User: My starting design is an antibody Fv against an ATPase from Xylella fastidiosa. How does it sit?

Target: MDELTGLKADLAQIVRLALAEQAEDVHLFAARLVRKYRGTEPELAEQVALLLRASPHRAGALLRR

Starting design: VH: QVQLQQSGPELVKPGASVKMSCKASGYTFTSYEMGWVKQRTGQGLEWIGEIIPGIGITYYNEKFKDKATLTADKSSNTAYMQLSSLTSEDSAVYFCARAPLIEIEGMDYWGQGTTVTVSS VL: DIELTQSPASLSASVGETVTITCRASGNIKKWLAWYQQKQGKSPQLLVYKASNLLDGVPSRFSGSGSGTQYSLKINSLQPEDFGSYYCQHNYGNDDLTFGGGTKLEIK

Modelled complex:
Amino acid sequence: MDELTGLKADLAQIVRLALAEQAEDVHLFAARLVRKYRGTEPELAEQVALLLRASPHRAGALLRR
Amino acid sequence: QVQLQQSGPELVKPGASVKMSCKASGYTFTSYEMGWVKQRTGQGLEWIGEIIPGIGITYYNEKFKDKATLTADKSSNTAYMQLSSLTSEDSAVYFCARAPLIEIEGMDYWGQGTTVTVSS
Amino acid sequence: DIELTQSPASLSASVGETVTITCRASGNIKKWLAWYQQKQGKSPQLLVYKASNLLDGVPSRFSGSGSGTQYSLKINSLQPEDFGSYYCQHNYGNDDLTFGGGTKLEIK
Repeated sequence: MDELTGLKADLAQIVRLALAEQAEDVHLFAARLVRKYRGTEPELAEQVALLLRASPHRAGALLRR
Repeated sequence: QVQLQQSGPELVKPGASVKMSCKASGYTFTSYEMGWVKQRTGQGLEWIGEIIPGIGITYYNEKFKDKATLTADKSSNTAYMQLSSLTSEDSAVYFCARAPLIEIEGMDYWGQGTTVTVSS
Repeated sequence: DIELTQSPASLSASVGETVTITCRASGNIKKWLAWYQQKQGKSPQLLVYKASNLLDGVPSRFSGSGSGTQYSLKINSLQPEDFGSYYCQHNYGNDDLTFGGGTKLEIK
């Protein structure tokens, strides 16, 4: 069984966190993925950033004001 | 009031390991990354790496991936850094610093630093 | 990896003067650059993020600017508390969040 790498591993990790109902960890990990991929996958990074800006979990922890 | 309280100074021998701590208070520990920075006496800053507390995902500067190990304990709001195989080049002050990822992309609160002295 | 070159390495100035410190990146970092101040014996403090955004509580005499590979920190009307070391840091791309070499700002 091939080991997951790069984007595939990151997708699996997001799903794992979501199924464990760790929404704050999902939000933080996704925000890290924006930074990780904005150079090499700018369209993906922009779409994830838009989702994070719309998310209710952003209101306290990841946004100053 | 955000505070990052680091463990006290360490005097260690070459070849040993050291583990230092960074205790967070005044914010939700698991909602931010924790970064680590090295500064040798009279020199500039070097980024070592970052950790997402709670899930333990780490990101390392390639220079430090075989030197530093980052961990965190969300039950005690404490991040840790272990340095292995110490040499005189590892003598430095080591800072922890909080890293918000969206909107403020920088290390906005810093600990007081832990001084490591590797005696020859 | 992207390298940051700060200039000058040291700078002497008088209270009331205006100074500019530069940070040059070896590749386009698209304004993902922060500036830090470190007073002697203290921890660094964040001043500017995303090239031009001043952190709350930082005096308005500080300003950041730049794009692409060229970035600057300007300090208008220097005050005694502004002397110390200044560092840029980028957070563009993968896991190479490199600092510049620093600029020491000394009282003349």

Advisor: It lies against a helical, arginine-rich surface. Heavy E33, E50 and E105 pair with target R32, R35 and R38, and heavy E103 with target R53 and R58. Heavy I52, I55, I57 and L101 cover a patch around target L28 and F29, while light W32, N91 and Y92 gather around target R38 and G39.

All structures and outcomes here are computed, not measured. Numbering is sequential along each chain, and residues labelled neither heavy nor light are the target's. The template is the best design so far.

User: What does light N91D+G93K do?

Advisor: Predicted binding is unchanged, so the template stays. Light D91 replaces hydrogen bonds to R38 with salt bridges to R35 and R38, and light K93 reaches T40. However, heavy E105 loses its bridge to R38, so the gains and losses may cancel.

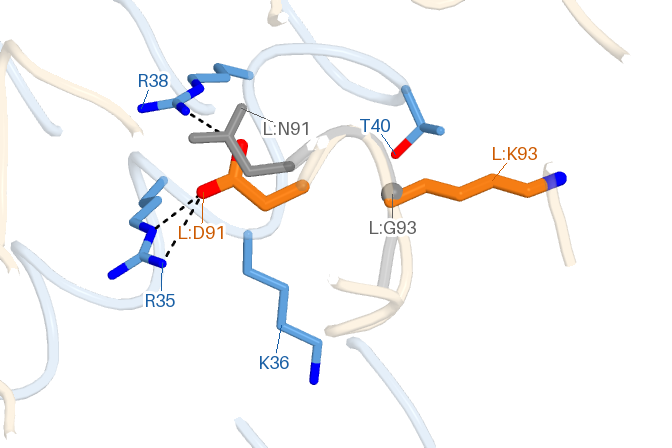
Light N91D+G93K near target R35, R38 and T40, with old side chains gray (overlaid on the new pose), new ones orange and target residues blue. The close-ups each come from a single predicted structure, whose polar contacts are dashed; some don't hold up in repeat predictions, and the text doesn't count them.

User: And heavy E50K + light L55Y?

Advisor: This mutant is a poorer predicted binder and is dropped. It has no reliable pose, so its contacts are unknown. Heavy E50 pairs with R35 in the template, and lysine would plausibly repel that arginine. Light L55 has no consistent target contact, though its edit could also contribute.

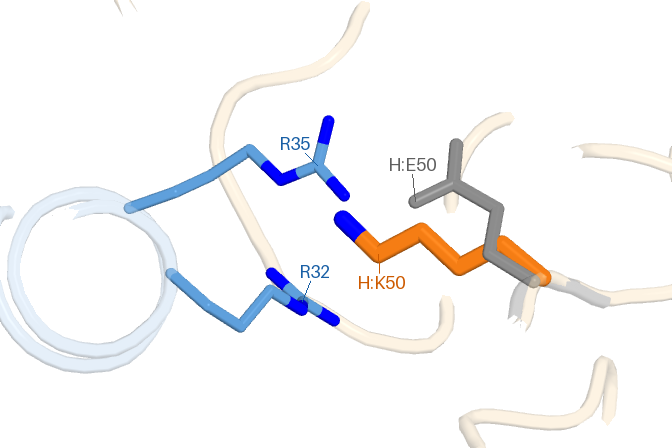
Heavy E50K, laid onto the template's pose, beside target R32 and R35.

User: What about heavy E33A+G54S?

Advisor: It brings a large predicted gain and becomes the template. Heavy S54 adds a hydrogen bond to D25, which glycine has no side chain to make. Heavy A33 gives up salt bridges to R32 and R35, so those are evidently dispensable here. The new bond may help, as may less crowding of acids near heavy E50, but neither edit is tested alone.

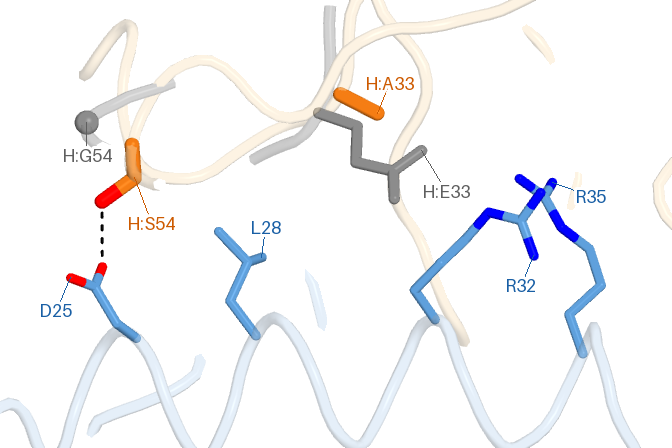
Heavy E33A+G54S with target D25, L28, R32 and R35.

User: How does heavy I102M+G106A fare?

Advisor: Predicted binding is improved, and both edits carry forward. Heavy M102 keeps isoleucine's contact with A31 and trades L62 for L52; its longer, flexible side chain may fit better between the helices. Heavy A106, like the glycine, makes no steady contact, but might stiffen CDR-H3.

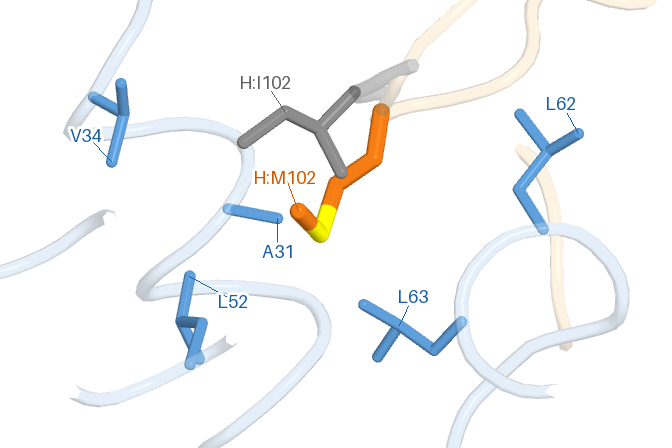
Heavy I102M near target A31, L52 and L62.

User: And heavy Y59L+I104L?

Advisor: The pair is predicted to be damaging and is not kept. Heavy Y59 rests against R32, whereas leucine only grazes R35, and neighboring contacts with Q13 and L17 disappear. Heavy position 104 makes no steady contact either way. I suspect the missing ring, since aromatic faces pack well against arginine.

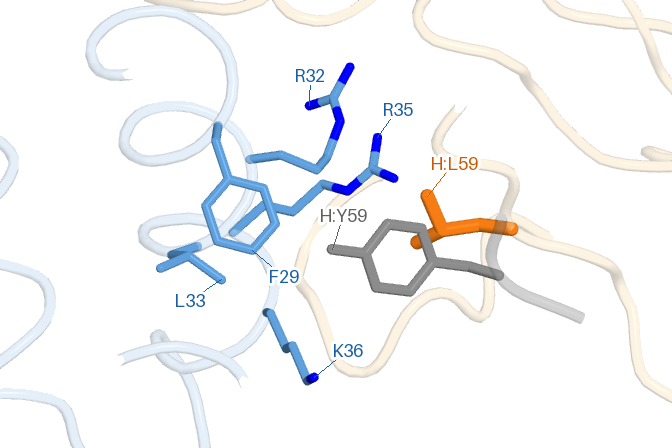
Heavy Y59L near target F29, R32 and R35.

User: What happens with heavy S31V+L101F?

Advisor: The result is a predicted loss, so the template stands. Heavy F101 keeps leucine's contacts with L28 and R32, adding A31 and a backbone hydrogen bond to R32. Heavy V31, like the serine, only brushes the target. Elsewhere, heavy Y32 loses A61 and heavy E103 its bridge to R65, which may outweigh the additions.

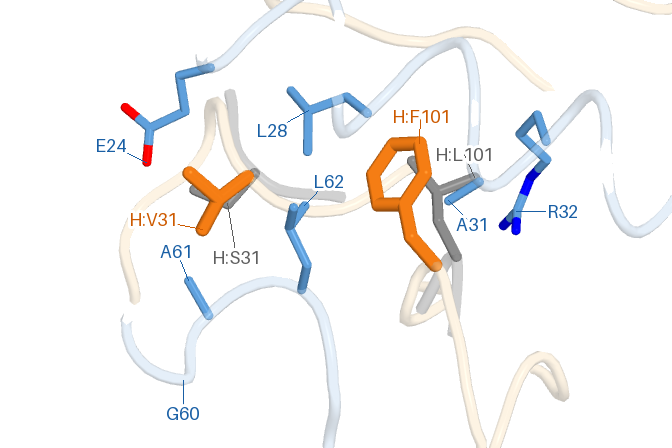
Heavy S31V+L101F with target L28, A31, R32 and A61.

User: What about heavy A99D+E105D?

Advisor: This is expected to be a stronger binder, and it becomes the template. Heavy A99 has no steady contact, but aspartate there forms a salt bridge with R35. The shorter heavy D105 keeps R38 and also engages R35. Heavy M102 gains V34 and A49, suggesting that pairing these arginines helps seat the whole loop.

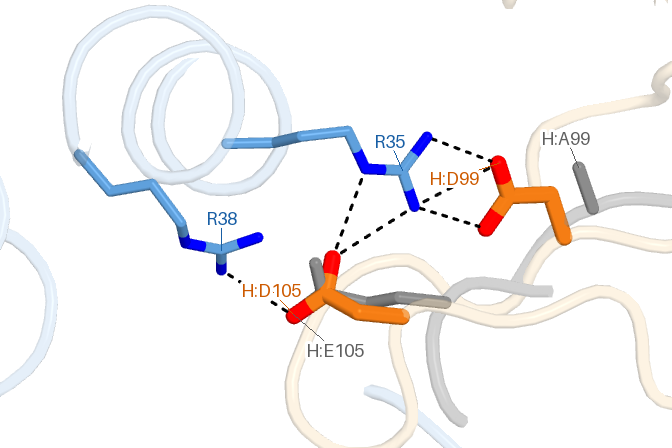
Heavy A99D+E105D with target R35 and R38.

User: And heavy S31G+E50L?

Advisor: Predicted binding is reduced, and neither edit stays. Heavy E50 bridges R32 and R35 in this template, while leucine hardly reaches them and cannot balance their charge. That is the likelier cause, since heavy G31 still meets R58, now through a backbone hydrogen bond.

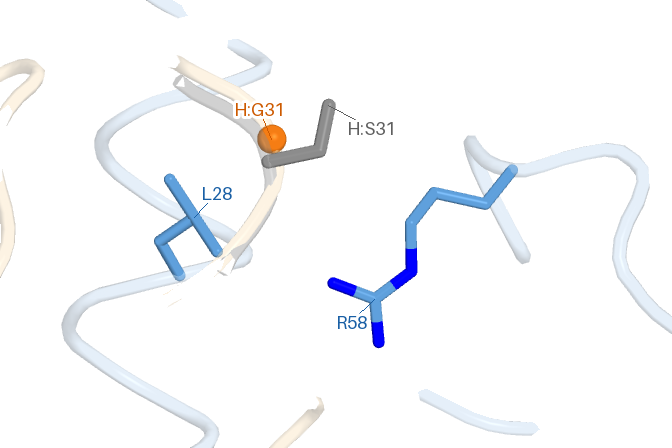
Heavy S31G near target L28 and R58.

User: How does heavy S54I+Y59F do?

Advisor: It is expected to be a much weaker binder, so it is discarded. Heavy I54 puts a nonpolar group against charged D25 in place of serine's hydrogen bond. Heavy F59 keeps R32 and adds F29 and L33. The lost bond seems the better explanation, although tyrosine's missing hydroxyl could matter too.

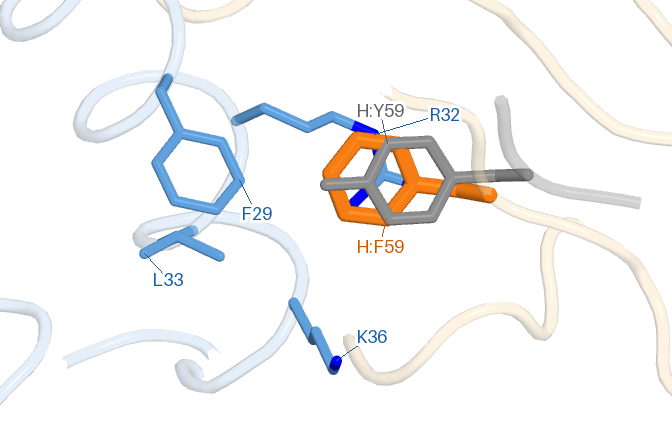
Heavy Y59F near target F29, R32 and L33.

User: What of heavy L101Y + light W32Y?

Advisor: These edits are predicted to be tolerated, without displacing the template. Heavy Y101 retains L28, A31 and R32 and extends to R35. Light Y32 lies against R38 as tryptophan does. A ring can thus fit at heavy 101, so bulk alone probably does not explain the earlier phenylalanine mutant.

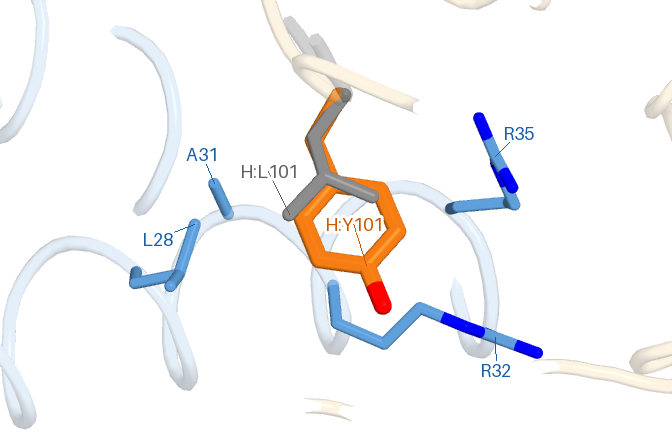
Heavy L101Y with target L28, A31, R32 and R35.

User: And heavy Y32L+L101D?

Advisor: There is a large predicted loss, and the template is retained. Heavy D101 leaves L28, A31 and R32 and touches G60 instead; a small, charged side chain probably suits that largely nonpolar patch badly. Heavy L32 also loses tyrosine's packing and hydrogen bond with R64.

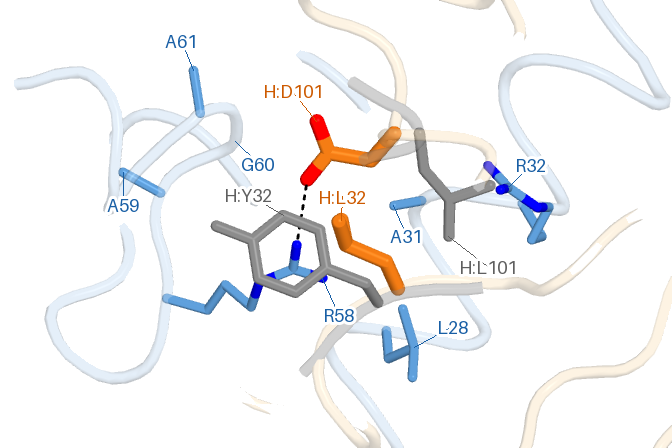
Heavy Y32L+L101D near target L28, A31, R32 and G60.

User: What does heavy Y32F+Y59W do?

Advisor: Predicted binding is about the same, so nothing carries forward. Heavy F32 loses R64 and only skims L28, while heavy W59 keeps R32 and adds F29. Unless tryptophan compensates, the R64 contact matters little, which points toward heavy L101D as the main problem in the previous mutant.

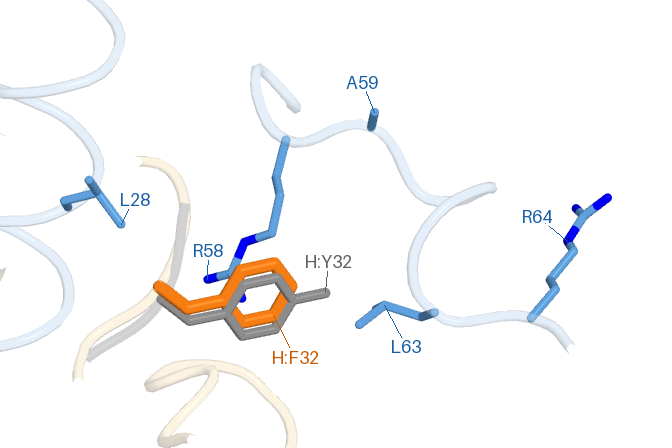
Heavy Y32F near target L28, R58 and R64.

User: How about heavy D108P + light Y92R?

Advisor: It is a poorer predicted binder and is set aside. Light R92 keeps tyrosine's contacts with R38 and G39 and hydrogen-bonds to the R38 backbone, but brings positive charge to a positive surface. Heavy 108 has no steady contact before or after, though proline could distort CDR-H3; heavy E103 does lose R53. Either edit could be responsible.

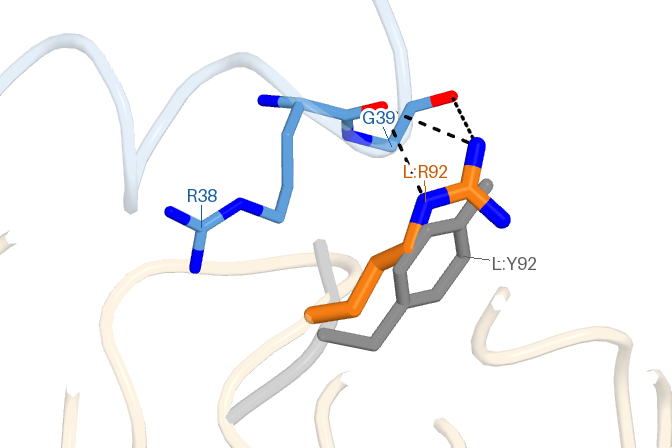
Light Y92R with target R38 and G39.

User: And heavy Y59L + light W32E?

Advisor: This combination is predicted to be very damaging and is dropped. Light E32 stays against R38 and adds a salt bridge, yet light N91 loses its backbone hydrogen bond there. Heavy L59 still touches R32, as tyrosine does. The contacts explain little of so large a drop, but both edits remove a ring from beside an arginine.

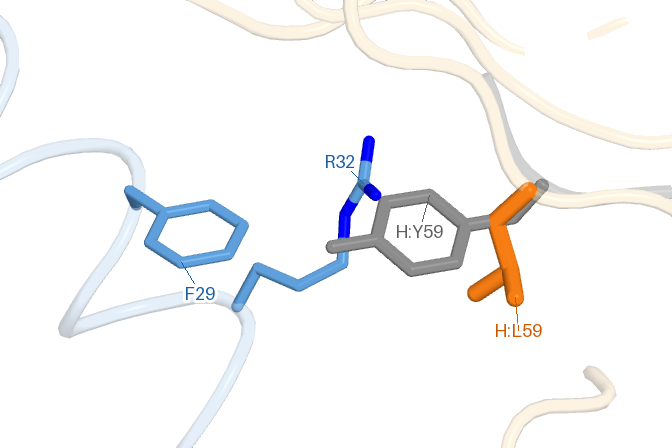
Heavy Y59L with target F29 and R32.

User: What about heavy M102Q+D108V?

Advisor: Predicted binding is essentially unchanged, and the template remains. Heavy M102 nestles against V34, A49, L52 and R53, whereas the polar glutamine makes only glancing contacts. Heavy V108, unlike the aspartate, reaches R65, as do heavy P100, I104 and Y109. Those additions may offset the lost packing.

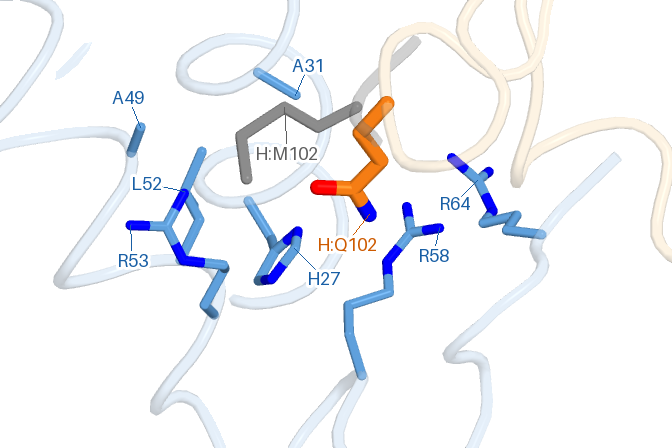
Heavy M102Q near target A31, A49, L52 and R53.

User: Which design is best overall?

Advisor: The one carrying heavy E33A+G54S+A99D+I102M+E105D+G106A, with the light chain unaltered. It is a far better predicted binder than the start, though its modelled interface is only moderately confident.

Final design: VH: QVQLQQSGPELVKPGASVKMSCKASGYTFTSYAMGWVKQRTGQGLEWIGEIIPSIGITYYNEKFKDKATLTADKSSNTAYMQLSSLTSEDSAVYFCARDPLMEIDAMDYWGQGTTVTVSS VL: DIELTQSPASLSASVGETVTITCRASGNIKKWLAWYQQKQGKSPQLLVYKASNLLDGVPSRFSGSGSGTQYSLKINSLQPEDFGSYYCQHNYGNDDLTFGGGTKLEIK

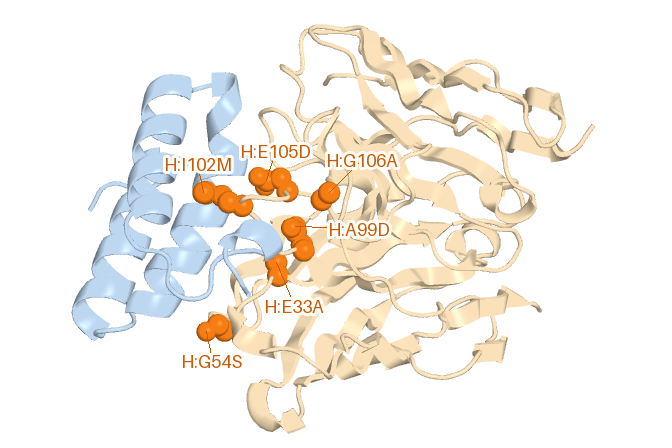
The whole final complex, with the target pale blue, the binder pale orange and side chains that differ from the start as orange spheres.

User: So what does this target want from a binder?

Advisor: The predictions favor well-placed acids against its arginines: heavy E50 at R32 and R35, heavy D99 at R35, and heavy D105 at R35 and R38. More acid is not automatically better, since the best design has alanine at heavy 33 and light N91D comes with no gain.

They also favor a small hydrogen-bond donor at heavy 54 facing D25, leucine or tyrosine at heavy 101 over L28 and A31, and tyrosine or tryptophan at heavy 59 and light 32, against R32 and R38. Heavy I52, I55 and I57, never varied, supply nonpolar cover around L28 and F29. Methionine suits heavy 102, though it appears replaceable.

They disfavor losing the acid at heavy 50, a bulky nonpolar residue at heavy 54, charge at heavy 101, and giving up the rings at heavy 59 and light 32, even for a salt bridge. Because every mutant pairs two edits, these preferences for single positions remain inferences.